# Minibinder mutations against a Sphingomonas DUF6894 family protein

Target, a DUF6894 family protein from Sphingomonas sp. ZFBP2030 (possibly one domain of it): MSLFYLNLRTTTDFIGGEDGIELPSLAAAVATAAVSARDIMSEAVQDGDLQLGETIEIHDAQGRFLSAVHFCDVLKIRLGAREIVARA

Starting binder, 91 residues: MSAELALEILLYRYGLRFRYILRLFRRDPPRFLRRLERFLERMREDLGPEDYEEFRDEIERIFERYDDREEIIPQLERLVDAFYRRRRRRR

Predicted complex (target, then binder):
């Protein structure tokens, strides 16, 4: 069990709470961030406003960057038979 | 995964979702209120009616006490932090 901080990075903001979450591994933190990104995007689609360029960053208790989960990487986006990759 | 860990993850996810939609309150209050309504509906489904009513009632008290968005926003941030801390200890 380790303490992880999941923080949202947008174009203009860095958003996080004061508390971390105890998880068994970085892989578990990445999975939690992916589900959180999908939560956010699911609601945004209802407004017709999907922000694929946003990121959830994972930091340790010392504020050190460990990993990032990009919103575009947790979806499969298809146009016809093609899969769209938002990052170049 | 234990039931306690699953609940802690769910509560943490709700905290992040709430902070994300709270960004809208300064720029587009009607849109924020629509997103808040949906957030509360999901909370009732996932956490049950008691947690939903408690959180909704605290939001309403904040809106009754404060008129200015710049005063309301910090109160809502503190609410979600307190809710996370309290709920993870009880379940």
């Amino acid at each position: 069990m380790s303490l992880f901080y999941l923080n949202l990075r947008t174009t203009t903001d860095f958003i996080g709470g004061e508390d971390g979450i105890e998880l068994p591994s970085l892989a578990a933190a990445v999975a939690t961030a992916a589900v959180s990104a999908r939560d956010i995007m699911s609601e945004a689609v209802q407004d017709g406003d999907l922000q694929l360029g946003e990121t959830i960053e994972i930091h340790d208790a010392q504020g050190r960057f460990l990993s990032a989960v990009h919103f575009c990487d947790v979806l499969k986006i298809r146009l016809g038979a093609r899969e769209i990759v938002a990052r170049a | 995964m234990s039931a306690e860990l699953a609940l802690e993850i769910l509560l943490y996810r709700y905290g992040l979702r709430f902070r994300y939609i709270l960004r809208l309150f300064r720029r587009d209050p009607p849109r924020f209120l629509r997103r808040l309504e949906r957030f509360l509906e999901r909370m009732r489904e996932d956490l049950g009616p008691e947690d939903y009513e408690e959180f909704r009632d605290e939001i309403e008290r904040i809106f009754e006490r404060y008129d200015d968005r710049e005063e309301i926003i910090p109160q809502l941030e503190r609410l979600v932090d307190a809710f996370y801390r309290r709920r993870r200890r009880r379940r």

The binder's first helix lies across a hydrophobic patch formed by target Leu6, Leu8, Ile21 and Ile40. Its second helix faces target Glu43, Asp47 and Asp49, and its fourth meets target Glu18 and Asp19.

All structures and binding changes here are computed, with none measured in the lab. Each trial mutates the reference, meaning the best binder so far.

## Trial 1: Gly15Lys and Leu16Ile

This variant of the binder is predicted to gain affinity. In the first helix, residue 16 trades contact with target Ile56 for packing against Leu6 and Ser36, while the new lysine only grazes target Gly17 and Asp19. Either the repacking or the added positive charge could be responsible. Both mutations enter the reference.

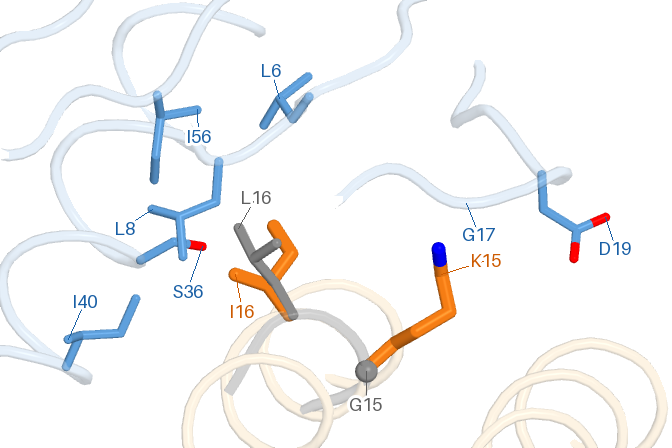
Leu16Ile and Gly15Lys, with old side chains gray, new ones orange, and target residues including Leu6, Asp19 and Ser36 blue. Throughout, dashed lines are the polar contacts of just the one model drawn; the text counts only contacts that most of the models share.

## Trial 2: Ile16Val, Arg38Lys and Arg85Glu

For this variant, the modelled interface binds worse. The smaller valine loses target Leu6, and Lys38 in the second helix gives up the salt bridge to target Asp47. In the fourth helix, Glu85 replaces bridges to target Glu18 and Asp19 with a like charge beside Asp19. Any of these could contribute, and none is kept.

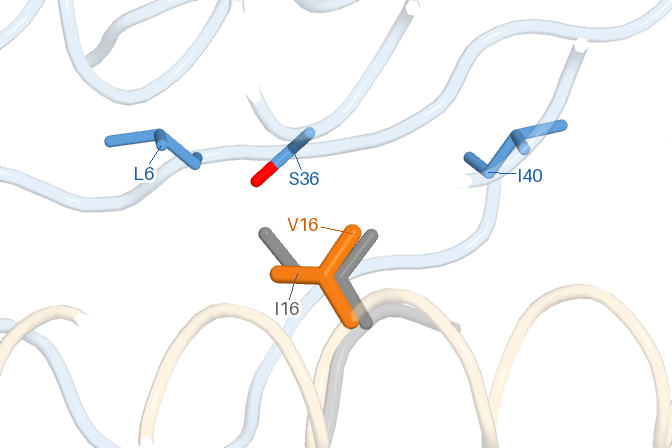
Ile16Val with target Leu6, Ser36 and Ile40.

## Trial 3: Arg13Met, Arg17Glu and Asp81Glu

Together, these mutations push predicted binding downward. Both first-helix arginines form salt bridges to target Asp39, and Arg17 also pairs with Glu43. Their replacements offer only packing, while Glu81 sits near the acidic target Glu18 and Asp19. A poorer charge match is the likely cause, and the reference stands.

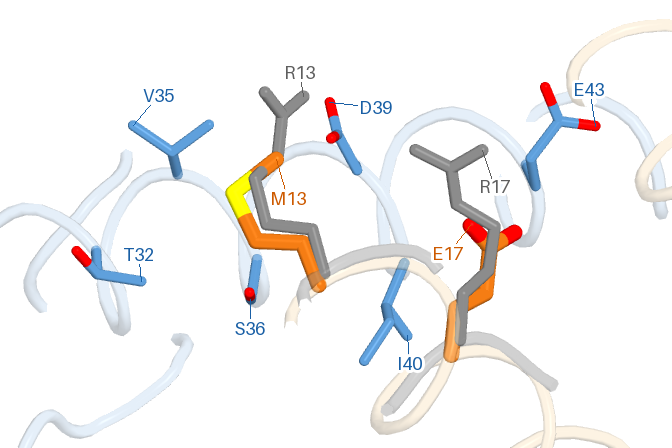
Arg13Met and Arg17Glu with target Val35, Asp39, Ile40 and Glu43.

## Trial 4: Arg13Gly and Phe39Asn

The variant is expected to lose affinity and is dropped. Glycine can neither pack on target Val35 nor pair with Asp39 as arginine does, and it tends to destabilize helices. Binder Asn39 hydrogen-bonds to target Glu43, which phenylalanine only brushes, but this apparently does not compensate.

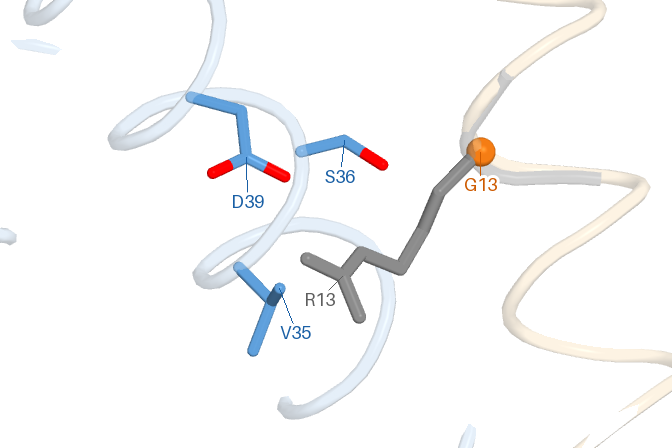
Arg13Gly with target Val35, Ser36 and Asp39.

## Trial 5: Arg23Lys and Arg42His

With this pair, the computed interface binds about the same. Residue 23, in the first helix, exchanges its contacts with target Asp13 and Ile15 for packing on Thr10. His42, in the second, hydrogen-bonds to target Glu43, which the arginine hardly reaches. Neither is adopted.

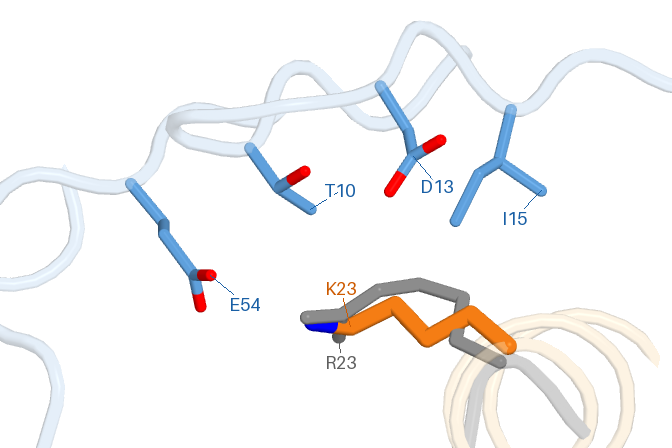
Arg23Lys with target Thr10, Asp13, Ile15 and Glu54.

## Trial 6: Glu8Asp, Arg13Lys and Phe39Met

This set lowers predicted binding and is discarded. The shorter Asp8 nearly loses target Ile21, and binder Met39 finds no steady partner. Lys13 keeps the positive charge and the packing on target Val35, yet misses the Asp39 salt bridge. Arginine's longer reach and forked tip may matter here.

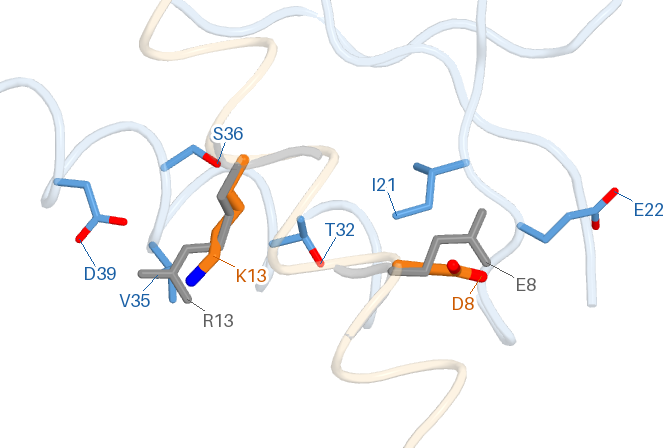
Arg13Lys and Glu8Asp with target Ile21, Val35 and Asp39.

## Trial 7: Arg17His, Arg19Met and Glu37Gly

This variant gains affinity in the prediction. His17 gives up salt bridges to target Asp39 and Glu43 and packs on Ile40 and Glu43. Met19 stays against target Ile15 but drops a hydrogen bond to the Gly16 backbone. Residue 37 has no steady target contact either way.

Binder Ile16 now also reaches target Leu8, so a snugger hydrophobic fit may explain the gain, though no mutation is tested alone. All three join the reference.

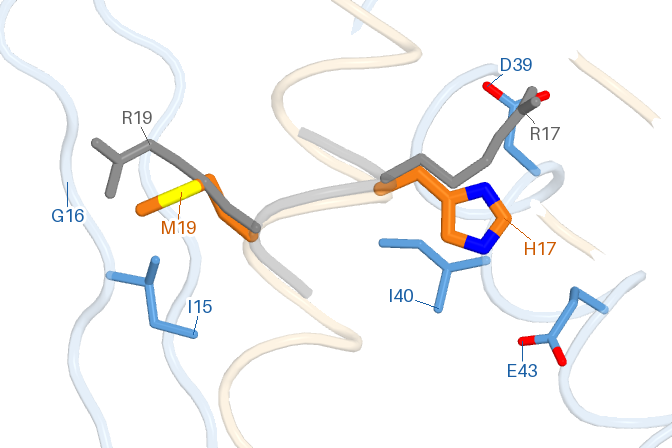
Arg17His and Arg19Met with target Ile15, Asp39, Ile40 and Glu43.

## Trial 8: Ile16Leu and Asp81Trp

For this variant, the modelled interface binds much as before. Leucine retains target Leu6 and Leu8 while losing Ser36, suggesting that either isomer fits. Trp81 removes a like charge near target Asp19 and packs on Glu18, but binder Tyr84 and Arg88 lose polar contacts, perhaps offsetting that. The reference is unchanged.

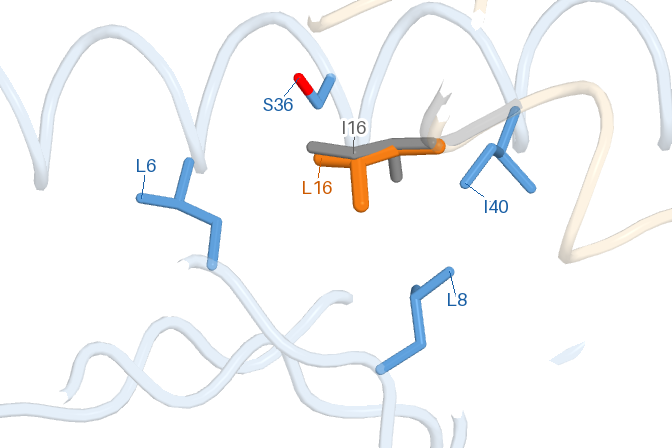
Ile16Leu with target Leu6, Leu8, Ser36 and Ile40.

## Trial 9: Leu22Ala, Arg23Ser and Arg91Asn

These mutations leave predicted binding roughly level and are not retained. Residues 22 and 91 have no steady target contact before or after. Ser23 loses arginine's packing on target Thr10 and its bridge to Glu54, while binder Arg26 picks up target Asp13, possibly compensating.

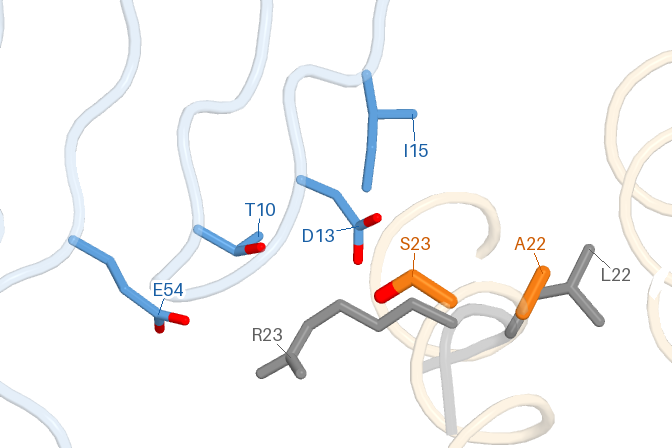
Arg23Ser and Leu22Ala with target Thr10, Asp13, Ile15 and Glu54.

## Trial 10: Pro49Glu and Asp81Tyr

The variant is predicted to keep about the same affinity. Residue 49, in the third helix, remains without a target partner. Like tryptophan, Tyr81 packs on target Glu18 and removes the like charge, while binder Tyr84 loses its hydrogen bond to the target Gly20 backbone. Neither mutation carries forward.

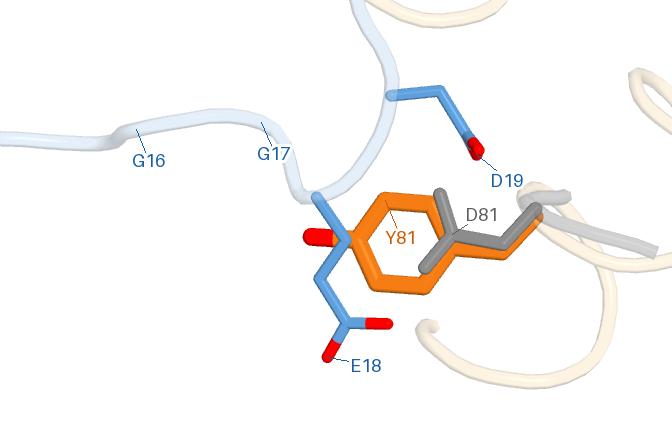
Asp81Tyr with target Gly16, Gly17, Glu18 and Asp19.

## Trial 11: Arg23Ser and Asp81Tyr

With these combined, the computed interface binds essentially no differently. Tyr81 again rests on target Glu18, and Ser23 gives up the Glu54 bridge. This time binder Arg27 engages target Thr12 and Asp13, so neighboring arginines may cover for the loss. The reference stays.

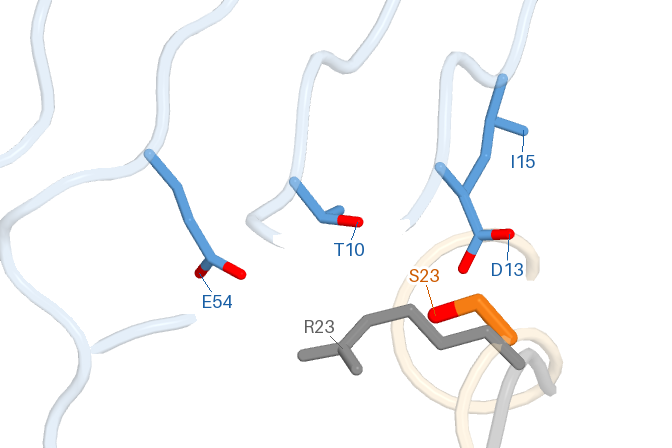
Arg23Ser with target Thr10, Asp13, Ile15 and Glu54.

## Trial 12: Glu8Gln, Arg13Trp and Arg31Ser

This combination drives predicted binding sharply down. Gln8 only skims target Ile21, and Trp13 lies against target Ser36 and Asp39 with no charge to offer. In the second helix, Ser31 replaces salt bridges to target Asp47 and Asp49 with a hydrogen bond to Asp47. Losing charge pairs on both helices plausibly explains the drop, and nothing is kept.

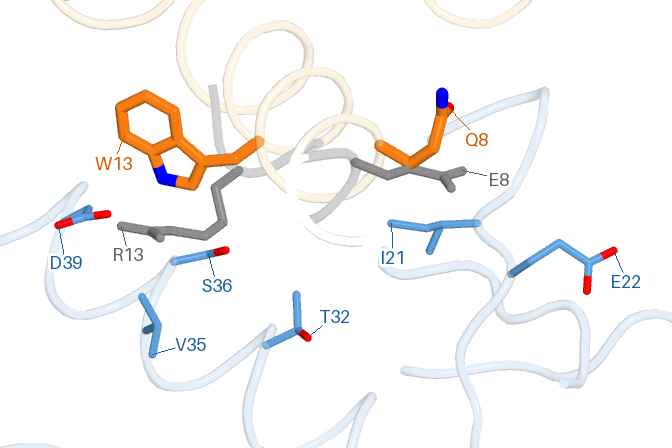
Arg13Trp and Glu8Gln with target Ile21, Val35, Ser36 and Asp39.

## Trial 13: Arg13Ser, His17Tyr and Arg35Gln

The variant is expected to lose a great deal of affinity and is set aside. Tyr17 preserves histidine's packing and adds a hydrogen bond to target Glu43. Ser13 and Gln35 hydrogen-bond to target Ser36 and Asp47 respectively, but forfeit the arginines' packing and their bridges to Asp39 and Glu43. Neutral hydrogen bonds seem poor substitutes on this acidic surface.

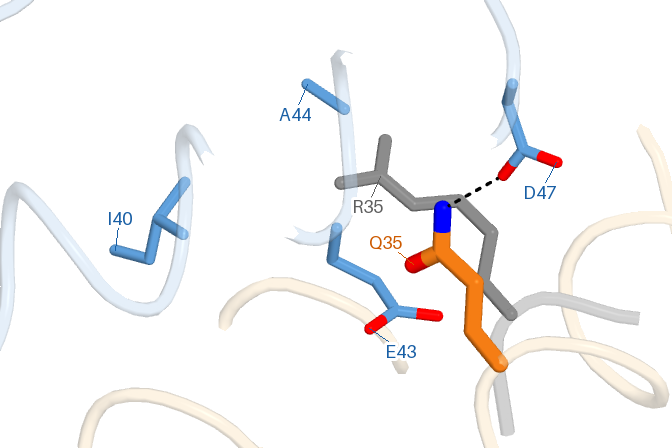
Arg35Gln with target Ile40, Glu43, Ala44 and Asp47.

## Trial 14: Arg35Tyr, Arg38Tyr and Arg85His

For this variant, the modelled interface binds far worse. The tyrosines retain some packing on the target helix, but the bridges to target Glu43 and Asp47 disappear. His85 hydrogen-bonds to target Asp19 in place of arginine's bridges to Glu18 and Asp19. Aromatic bulk apparently cannot replace the charges, and the reference holds.

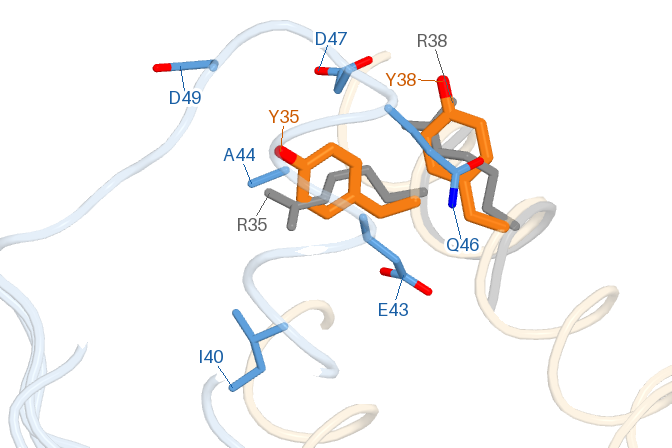
Arg35Tyr and Arg38Tyr with target Glu43, Gln46 and Asp47.

## Trial 15: Met1Leu and Arg23Ser

This pair hardly moves predicted binding and is not adopted. The binder's first residue has no steady target contact in either form, making this a fairly clean test of Ser23. The bridge to target Glu54 again looks dispensable, with binder Arg27 pairing with target Asp13.

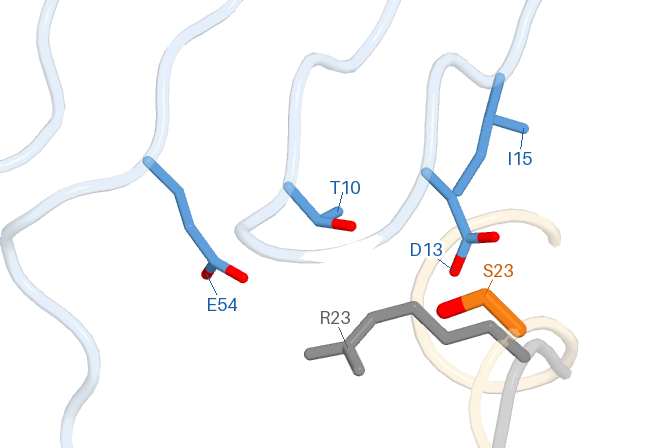
Arg23Ser with target Thr10, Asp13, Ile15 and Glu54.

## Trial 16: Glu8Thr, Arg31Glu and Arg85Gln

The variant loses affinity in the prediction and is not kept. Thr8 maintains the packing on target Ile21. Glu31, however, swaps bridges to target Asp47 and Asp49 for a like charge beside Asp47, and Gln85 holds target Asp19 without any salt bridge. The charge changes are the likelier cause.

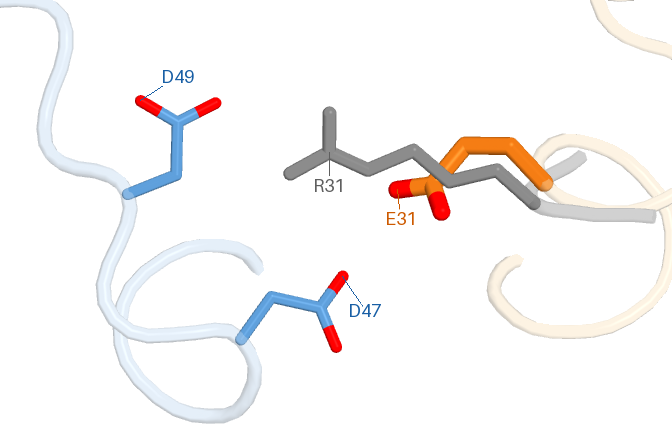
Arg31Glu with target Asp47 and Asp49.

## Final design

The best design comes from trial 7 and carries Gly15Lys, Leu16Ile, Arg17His, Arg19Met and Glu37Gly. It is predicted to bind better than the start, with a confidently modelled interface.

Final binder: MSAELALEILLYRYKIHFMYILRLFRRDPPRFLRRLGRFLERMREDLGPEDYEEFRDEIERIFERYDDREEIIPQLERLVDAFYRRRRRRR

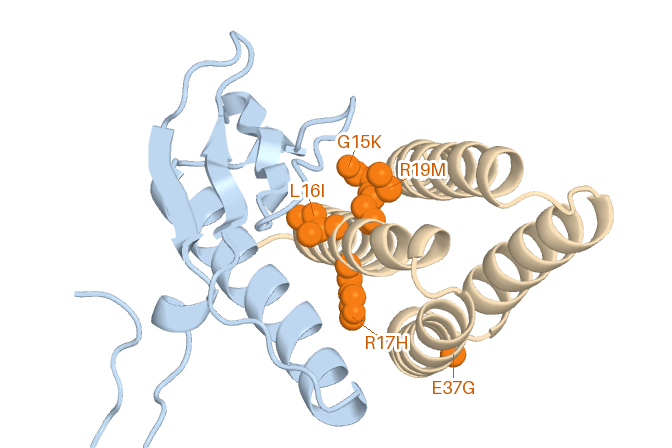
The whole final complex, with the target pale blue, the binder pale orange and side chains that differ from the start as orange spheres.

## What this target wants

The predictions favor a hydrophobic first-helix face surrounded by arginines. Binder Ile9, Tyr12 and Tyr20, never mutated, pack on target Leu6, Leu8, Ile21, Leu23 and Ile40, and the tyrosines also make hydrogen bonds. Position 16 suits isoleucine or leucine. His17 and Met19 are favored as part of a set, packing on target Ile40 and Ile15.

Arginine is preferred at binder position 13 for target Asp39, at 31 for Asp47 and Asp49, at 35 and 38 for Glu43 and Asp47, and at 85 for Glu18 and Asp19. Every variant replacing one of these has weaker predicted binding, although each carries other mutations too. The same holds for binder Glu8, which packs on target Ile21.

The predictions argue against acidic, neutral or even lysine replacements where these were tried at those arginines. Not every salt bridge matters, however: binder position 23 tolerates lysine or serine, and removing the like charge at 81 brings no computed gain.